Antibody Fv against a ParE-like toxin

The starting design is an antibody Fv modelled across a strand, a loop and a helical face of its target, a bacterial ParE-like toxin domain protein from a type II toxin-antitoxin system. All structures and effects described here come from computation, and none has been measured.

Target sequence: MKVYETQKFRRLREKLKSNTEKDALKNAIVEVVKNPLAYKKLKGEFKDMRRYKYTIDGQERRLIFKIEGDILYLVSFGPREGIYK

Starting design: VH: DVQLQESGPSLVKPSQTLSLTCSVTGDSISRGTWSWIRKFPGNRLEYMGYVDFKGRTFYNPSLKSRISITRDTSKNQYYLDLNSVTTEDTATYYCANGGLEYWGQGTLVTVSA VL: DIVLTQSPATLSVTPGNSVSLSCRASQSIILFLHWYQQKSHESPRLLIKFATMSVSGIPSRFSGSGSGTDFTLSINSVETEDFGMYFCQQSLRPLETFGGGTKLEIK

Predicted structure:
């Protein structure tokens, strides 16, 4: 399976400063890559996308990705609110 | 389970087109991404490009004016064409799946007058 | 382009000893780094994917570590069948690139 990041994902990732945030994102990517089809598709206008939930110090984060054929796109991540902007 | 096999000429003259076929068994090429890679003398590997499940292509920019990757899903084969070759295109050519998990055996292509 | 620099170029080892091979990326590739072994007259063989993930059928003496720009392949107690070339490869960007390789040879 090919795994790529979108330009949005890259922009968000390059803004991360906290090692805790970076490590949590890295671990989330590893879990998604292990079994990407295990995660629910979203509903509505983002129905082709999937999410993986993870936690940093009790605060919810989401990793948003899309599977198209044998390609996995890392689309966005972060707190629930505003993640689709 | 997936097996790939390169075929084509082992000798090509300068200025001609190098044409190779990759035959795939154990999976349908219509569902995946399929790559070409070459290894030069001296152990340097170069990613050449891919064709994906929709027939879309990506080409290494250094080859873009000369390379074409196509497929025939009815034969479960995909192809490499490299135009206007020089002796610097002498390499072992590999086909592989998109994740580079399964590779063909490789075929040495020599470009010589 | 993302440049991968492998070191050392050649590593001589007595079987039974452990070794570490280095791969350094010109920019962060997160964990999108993969390790391959290639013996004479063979195709590349995937050893480690995504920096640290094991691959089915690969002996447990092979392990990977690192993230960002600095990556290591470790071979614990090298066996005679391990001698050959080792390459790192990045897959973060569509132009995938390979390192120059490390030759592992008998001392």
């Amino acid at each position: 399976m090919k795994v790529y990041e979108t330009q949005k994902f890259r922009r968000l990732r390059e803004k991360l400063k906290s090692n805790t945030e970076k490590d949590a994102l890295k671990n989330a990517i590893v879990e998604v890559v292990k079994n990407p089809l295990a995660y629910k598709k979203l509903k509505g206008e983002f129905k082709d996308m999937r999410r993986y939930k993870y936690t940093i110090d009790g605060q919810e984060r989401r990793l948003i990705f899309k599977i198209e054929g044998d390609i996995l796109y890392l689309v966005s991540f972060g707190p629930r609110e505003g993640i689709y902007k | 389970d997936v097996q790939l096999q390169e075929s084509g000429p082992s000798l090509v003259k300068p200025s001609q087109t190098l044409s190779l076929t990759c035959s795939v068994t154990g999976d349908s090429i219509s569902r995946g991404t399929w790559s070409w890679i070459r290894k030069f003398p001296g152990n340097r590997l170069e990613y050449m490009g891919y064709v994906d499940f929709k027939g879309r292509t990506f080409y290494n920019p250094s080859l873009k004016s000369r390379i074409s990757i196509t497929r025939d899903t009815s034969k479960n084969q995909y192809y490499l064409d490299l135009n206007s070759v020089t002796t610097e295109d002498t390499a072992t050519y590999y086909c592989a799946n998109g994740g580079l998990e399964y590779w063909g055996q490789g075929t040495l292509v020599t470009v010589s007058a | 382009d993302i440049v991968l620099t492998q070191s050392p170029a050649t590593l001589s080892v007595t079987p039974g000893n452990s070794v570490s091979l280095s791969c350094r990326a010109s920019q962060s590739i997160i964990l999108f780094l993969h390790w391959y072994q290639q013996k004479s007259h063979e195709s590349p063989r995937l050893l480690i994917k995504f920096a640290t993930m094991s691959v089915s059928g690969i002996p447990s003496r092979f392990s990977g570590s690192g993230s960002g720009t600095d990556f290591t392949l470790s071979i614990n107690s090298v066996e005679t069948e391990d001698f050959g070339m080792y390459f790192c490869q990045q897959s973060l960007r569509p132009l995938e690139t390979f390192g120059g390789g490390t030759k592992l040879e008998i001392k």

Numbering is sequential along each chain. Binder residues are marked VH or VL, and unmarked residues belong to the target.

VH covers the target's Glu68–Asp70 turn and, together with VL Glu96, surrounds Lys2 on the N-terminal strand. CDR-L1 and CDR-L2 lay hydrophobic side chains on Val3, Ile29, Val33 and Leu74, while CDR-L3 meets Tyr4, Glu5 and Arg10. Each step is made on the best design so far, called the current lead, and is compared with it.

Step 1. VH Arg31Tyr/VL Leu31Phe changes a CDR-H1 arginine that grazes Asp70 and a CDR-L1 leucine that rests on Lys26 and Ile29. The pair is strongly disfavored by the calculation. VH Tyr31 has no stable contact, while VL Phe31 keeps the leucine's partners and adds Val30. Removing a positive charge near Asp70 or pushing a ring against the helix could each be costly.

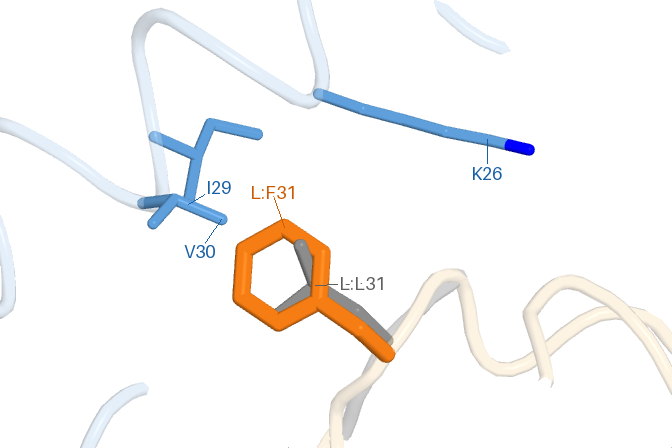
VL Leu31Phe beside Lys26, Ile29 and Val30, with the old side chain gray, the new one orange and target residues blue. In every panel, a dashed line is a polar contact in that particular model; a bond that most other predictions lack is treated as absent in the text.

Step 2. VH Asp52His replaces a CDR-H2 residue that only brushes Ile71. The calculation disfavors it. The histidine lies against both Glu68 and Ile71, so lost contact is not the explanation. The aspartate may help shape its own loop.

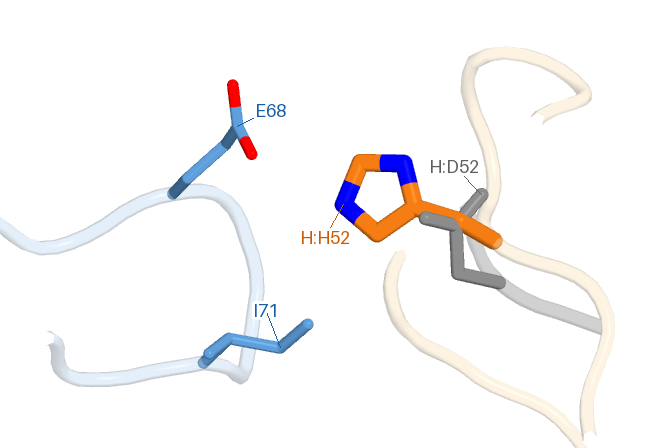
VH Asp52His with target Glu68 and Ile71.

Step 3. VH Phe53Tyr adds a hydroxyl to the CDR-H2 ring that covers Glu68 and Gly69. This mutation is disfavored. Tyrosine touches the same residues and gains no hydrogen bond to the target, so its hydroxyl may give up water without compensation.

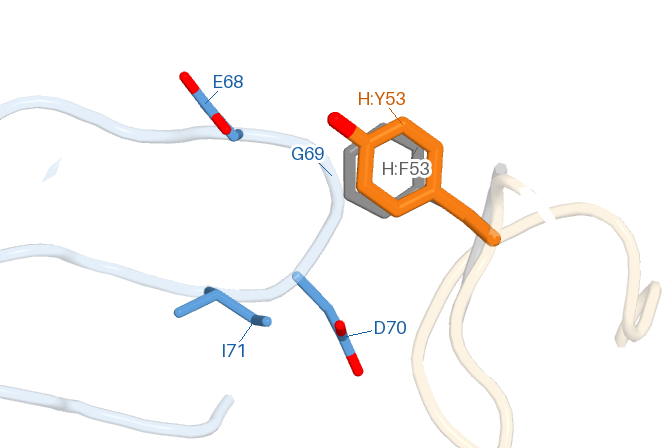
VH Phe53Tyr beside target residues Glu68 to Ile71.

Step 4. VL Leu31Phe/Pro94Val alters the leucine on Lys26 and Ile29 and a CDR-L3 proline that lightly touches Tyr4. The calculation disfavors the combination. VL Phe31 again reaches Val30, and VL Val94 settles against Tyr4. Both designs with this phenylalanine fare badly, which hints at a poor fit, although losing the proline could also loosen CDR-L3.

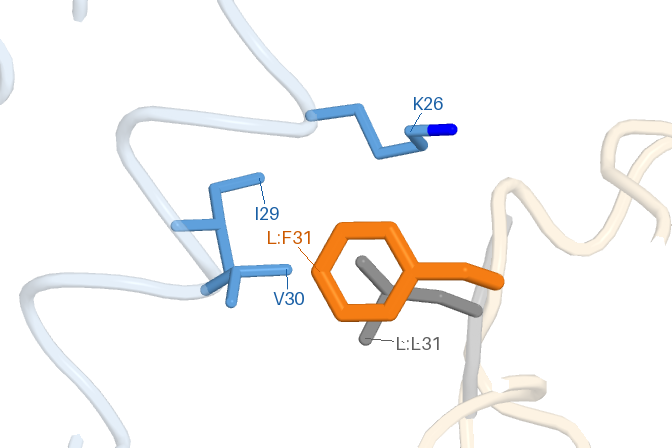
VL Leu31Phe with target Lys26, Ile29 and Val30.

Step 5. VH Gly99Tyr/VL Arg93Gly changes a CDR-H3 glycine that skims Met1 and Lys2, and a CDR-L3 arginine that forms a salt bridge with Glu5. That arginine also leans on Arg10, close to the like charges of Arg10 and Arg13. The result is strongly disfavored. VH Tyr99 contacts Met1 and VH Tyr50 gains a hydrogen bond to Tyr4, but VL Gly93 merely grazes Tyr4. The missing salt bridge is a plausible cause, though the added bulk in CDR-H3 may contribute.

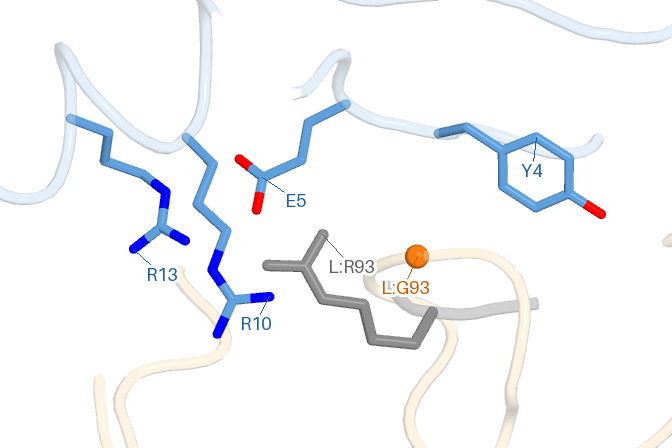
VL Arg93Gly with target Tyr4, Glu5, Arg10 and Arg13.

Step 6. VH Arg56Thr removes a CDR-H2 salt bridge to Glu68. The calculation is essentially indifferent, and the starting design remains the current lead. Threonine makes no lasting target contact. The bridge seems dispensable, perhaps because VH Lys54 also pairs with Glu68 in this design.

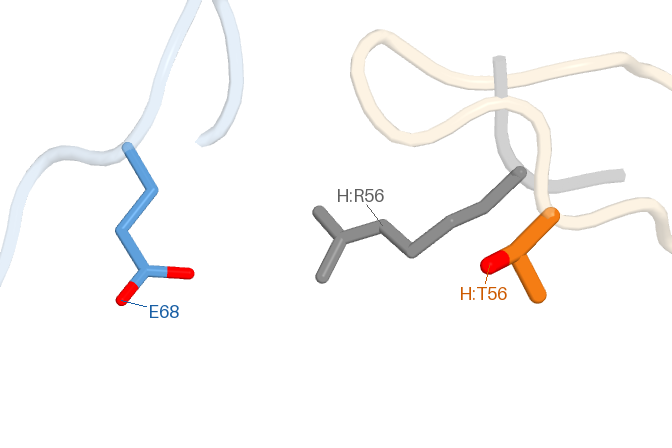
VH Arg56Thr and target Glu68.

Step 7. VH Thr33Arg/Gly98Tyr enlarges two small residues. In CDR-H1, the threonine touches Lys2 and hydrogen-bonds to Asp70 through both side chain and backbone. In CDR-H3, the glycine makes a backbone hydrogen bond to Lys2. The calculation strongly disfavors the pair and cannot place the Fv reliably. There are no trustworthy new contacts to read, but either large side chain might crowd this close approach.

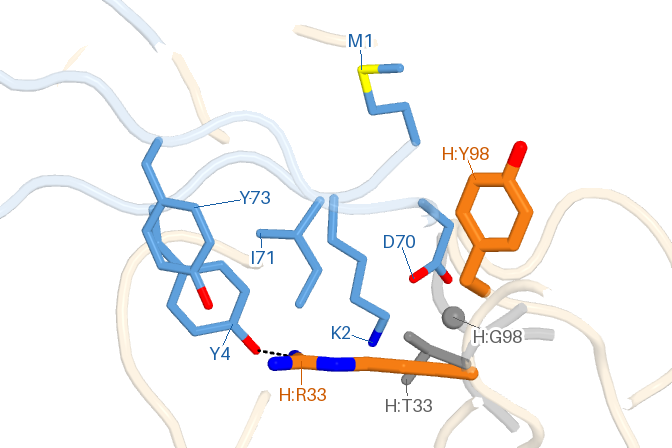
VH Thr33Arg/Gly98Tyr among target residues including Lys2, Tyr4, Asp70 and Ile71.

Step 8. VH Phe53His puts a smaller, polar ring in place of the one on Glu68 and Gly69. It is disfavored by the calculation. Histidine keeps both contacts, just as tyrosine does. Together the two results suggest that a nonpolar ring suits this spot, even beside an acidic residue.

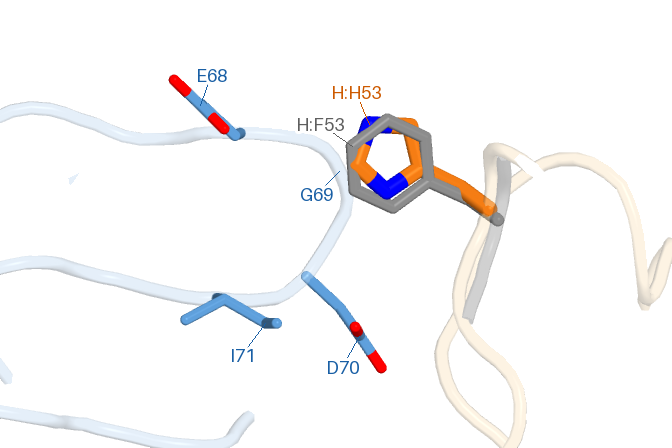
VH Phe53His beside target residues Glu68 to Ile71.

Step 9. VL Phe32Tyr adds a hydroxyl to the CDR-L1 ring seated on Val3 and Leu74. The calculation strongly disfavors this small addition. Tyrosine keeps Val3 but loses Leu74, and a new hydrogen bond from VH Glu101 to the Met1 backbone does not make up the difference. The hydrophobic site probably has neither room nor a partner for the hydroxyl.

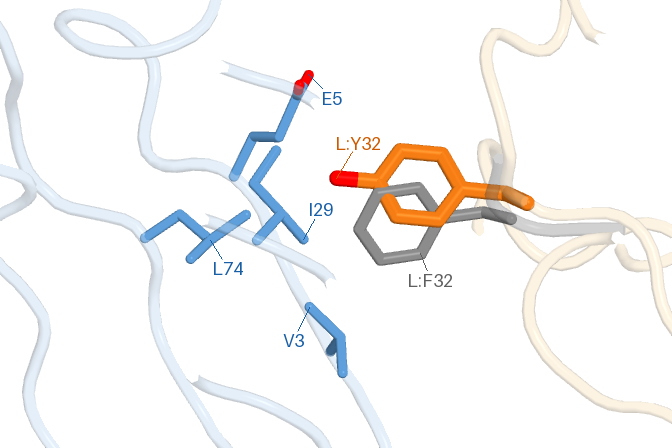
VL Phe32Tyr with target Val3, Glu5, Ile29 and Leu74.

Step 10. VH Gly99Ala/VL Leu31Ile adds a methyl to the glycine near Met1 and Lys2 and reshapes the leucine on Lys26 and Ile29. The pair is favored by the calculation and becomes the current lead. VL Ile31 extends its contacts to Val30, VH Ala99 still only skims the target, and framework VH Tyr47 loses its hydrogen bond to Lys2. Phenylalanine also reaches Val30, so any benefit from isoleucine probably lies in its compact shape. Alanine may instead help by stiffening CDR-H3, and the two effects cannot be separated.

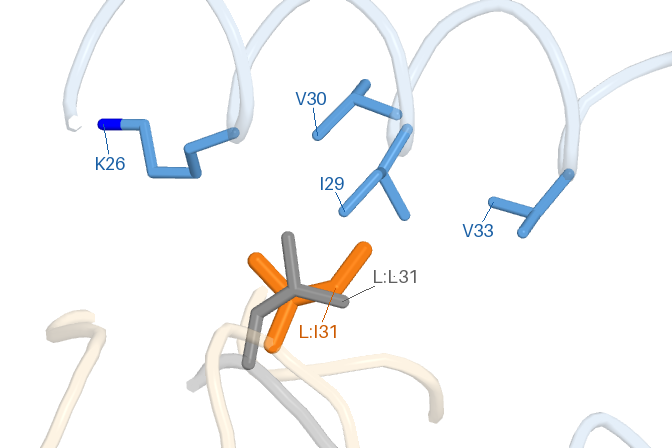
VL Leu31Ile with target Lys26, Ile29, Val30 and Val33.

Step 11. VH Tyr50Val/Gly98Arg changes a CDR-H2 tyrosine, which in the current lead lies on Tyr4, and the glycine bonded to Lys2. This combination is strongly disfavored. VH Val50 falls out of contact. VH Arg98 presses on Lys2 and Tyr4 and hydrogen-bonds to the latter, but puts a positive charge beside the lysine. VL Gln27 loses a hydrogen bond to Arg10, and VL Arg93 loses its packing against Glu5. Charge repulsion and lost aromatic contact are both likely costs.

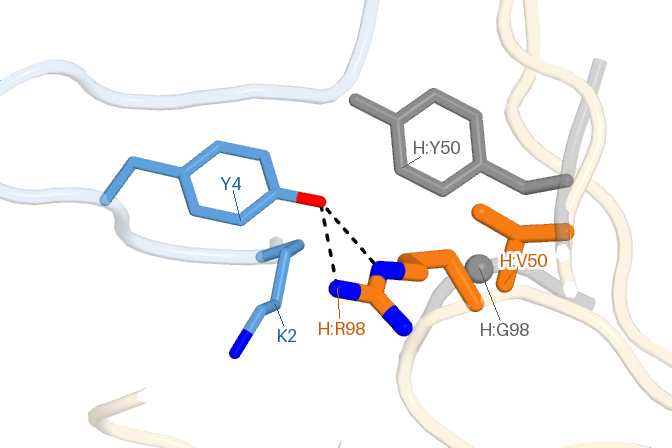
VH Tyr50Val/Gly98Arg with target Lys2 and Tyr4.

Step 12. VH Gly98Pro/VL Pro94Gly exchanges the glycine bonded to Lys2 and the proline now resting on Tyr4. The calculation disfavors the swap. VH Pro98 touches Asp70 but lacks the bond to Lys2, and VL Gly94 scarcely reaches Tyr4. VH Tyr50 gains a hydrogen bond to Tyr4 as VL Glu96 loses one, and VL Arg93 no longer packs against Glu5. Altered backbone flexibility in either loop may disturb the fit along the strand.

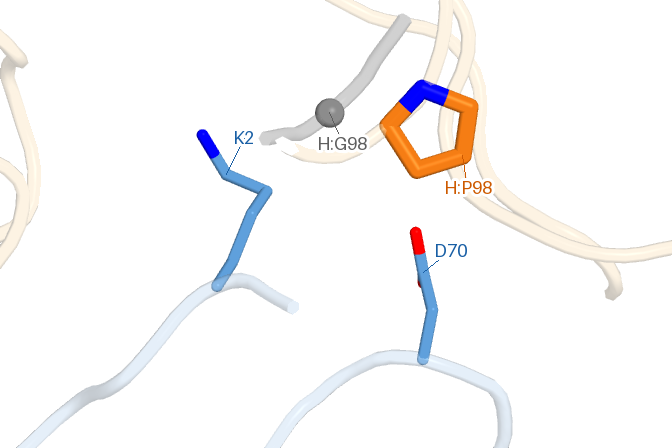
VH Gly98Pro with target Lys2 and Asp70.

Step 13. VH Phe53Lys/Gly98Tyr replaces the ring on Glu68 and Gly69 along with the glycine at Lys2. The pair is strongly disfavored, and the model gives no dependable binding arrangement. VH Gly98Tyr is shared with step 7, which ends the same way, so its bulk is a suspect. Losing the phenylalanine could also matter.

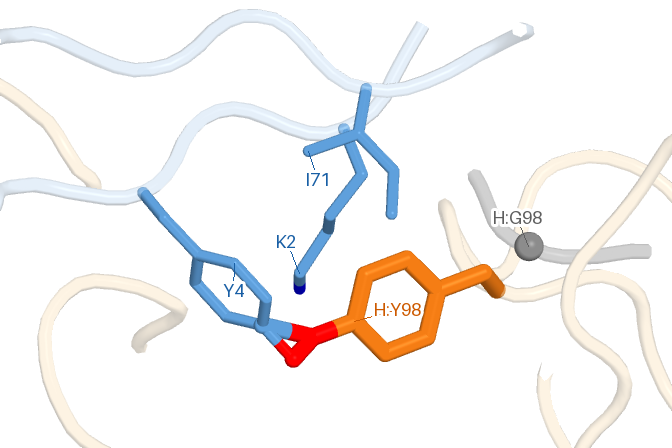
VH Gly98Tyr with target Lys2, Tyr4 and Ile71.

Step 14. VL Phe50Glu puts an acid in place of the CDR-L2 ring that spans Val3 and Val33. The calculation strongly disfavors it, and the position of the Fv becomes uncertain. Two valines offer a carboxylate nothing to pair with, so the mutation probably removes an important hydrophobic anchor.

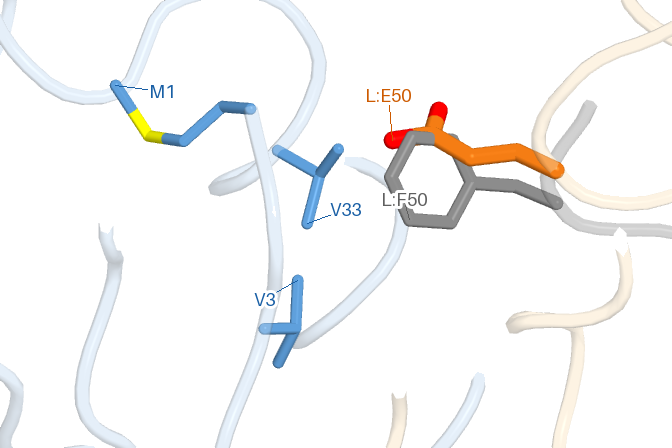
VL Phe50Glu with target Met1, Val3 and Val33.

Step 15. VH Gly32Asp/VL Ile31Leu changes a CDR-H1 glycine that grazes Asp70 and reverts the isoleucine on Lys26, Ile29 and Val30. This design is strongly disfavored by the calculation. VH Asp32 sits against Asp70, bringing like charges together. VL Leu31 gives up Val30, VL Ile30 loses Lys26 and Ile29, and VL Arg93 loses its packing against Glu5. Repulsion and a looser fit on the helix may both contribute.

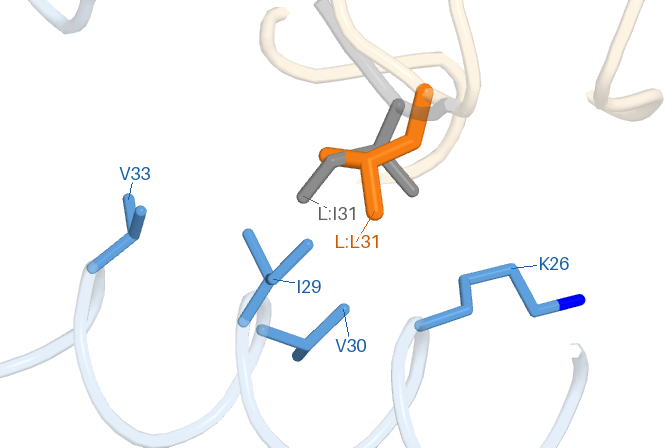
VL Ile31Leu with target Lys26, Ile29, Val30 and Val33.

Step 16. VH Gly32Lys gives the same glycine beside Asp70 a long, basic side chain. The calculation favors it, and it joins the mutations from step 10 in the current lead. Lysine lies against Asp70, while VL Gln27 loses its hydrogen bond to Arg10. No salt bridge is seen, but added contact and a complementary charge are likely reasons, consistent with the poor result of the design carrying aspartate here.

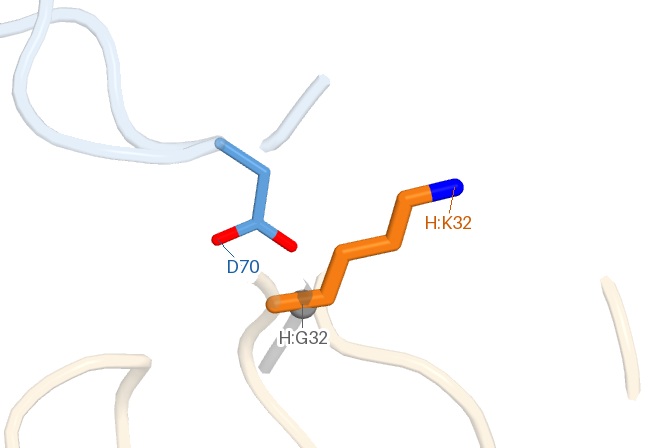
VH Gly32Lys and target Asp70.

Step 17. VH Thr33Arg/VL Arg93Trp replaces the threonine hydrogen-bonded to Asp70 and the arginine that pairs with Glu5 and leans on Arg10. The calculation strongly disfavors the pair and finds no reliable placement. Each position has already changed in another poorly faring pair, so disrupting either polar anchor could be responsible.

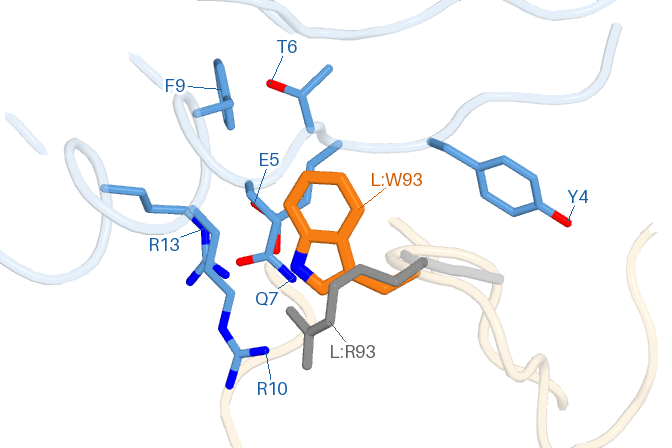
VL Arg93Trp, laid onto the earlier design's pose, with target residues including Glu5, Arg10 and Arg13.

The best design overall is the lead from step 16, carrying VH Gly32Lys/Gly99Ala and VL Leu31Ile. It is strongly favored over the starting design, and its interface is predicted with confidence.

Final design: VH: DVQLQESGPSLVKPSQTLSLTCSVTGDSISRKTWSWIRKFPGNRLEYMGYVDFKGRTFYNPSLKSRISITRDTSKNQYYLDLNSVTTEDTATYYCANGALEYWGQGTLVTVSA VL: DIVLTQSPATLSVTPGNSVSLSCRASQSIIIFLHWYQQKSHESPRLLIKFATMSVSGIPSRFSGSGSGTDFTLSINSVETEDFGMYFCQQSLRPLETFGGGTKLEIK

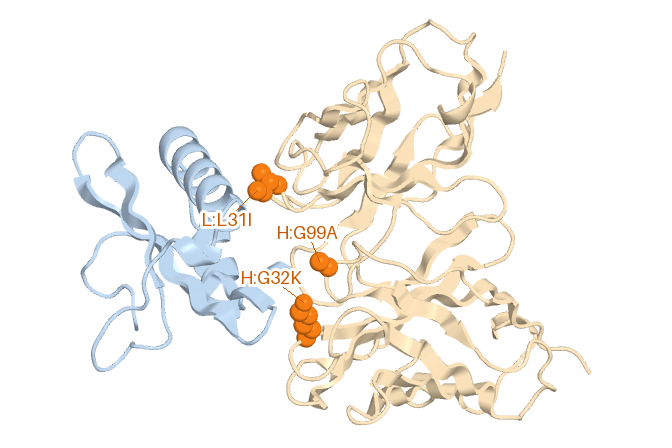
The final complex, with the target pale blue, the binder pale orange and side chains that differ from the start as orange spheres.

The predictions favor a binder that covers the target's hydrophobic patch of Val3, Ile29, Val30, Val33 and Leu74 with nonpolar side chains. The clearest preferences are for phenylalanine at VL 32 and VL 50, where a hydroxyl and a negative charge, respectively, are costly. Isoleucine appears to suit VL 31 better than leucine or phenylalanine, though it is never tested alone.

At the acidic Glu68–Asp70 turn, the predictions favor lysine at VH 32, aspartate over histidine at VH 52, and phenylalanine over polar rings at VH 53. The salt bridge from VH Arg56 appears optional.

Evidence from paired mutations supports keeping VH Thr33 bonded to Asp70, VL Arg93 paired with Glu5, VH Tyr50 and VL Pro94 against Tyr4, and small residues near Lys2, with glycine at VH 98 and alanine at VH 99. VL Glu96 also pairs with Lys2 but is untested. The calculations argue against bulk in CDR-H3, like charges beside Lys2 or Asp70, and polar groups on the hydrophobic patch.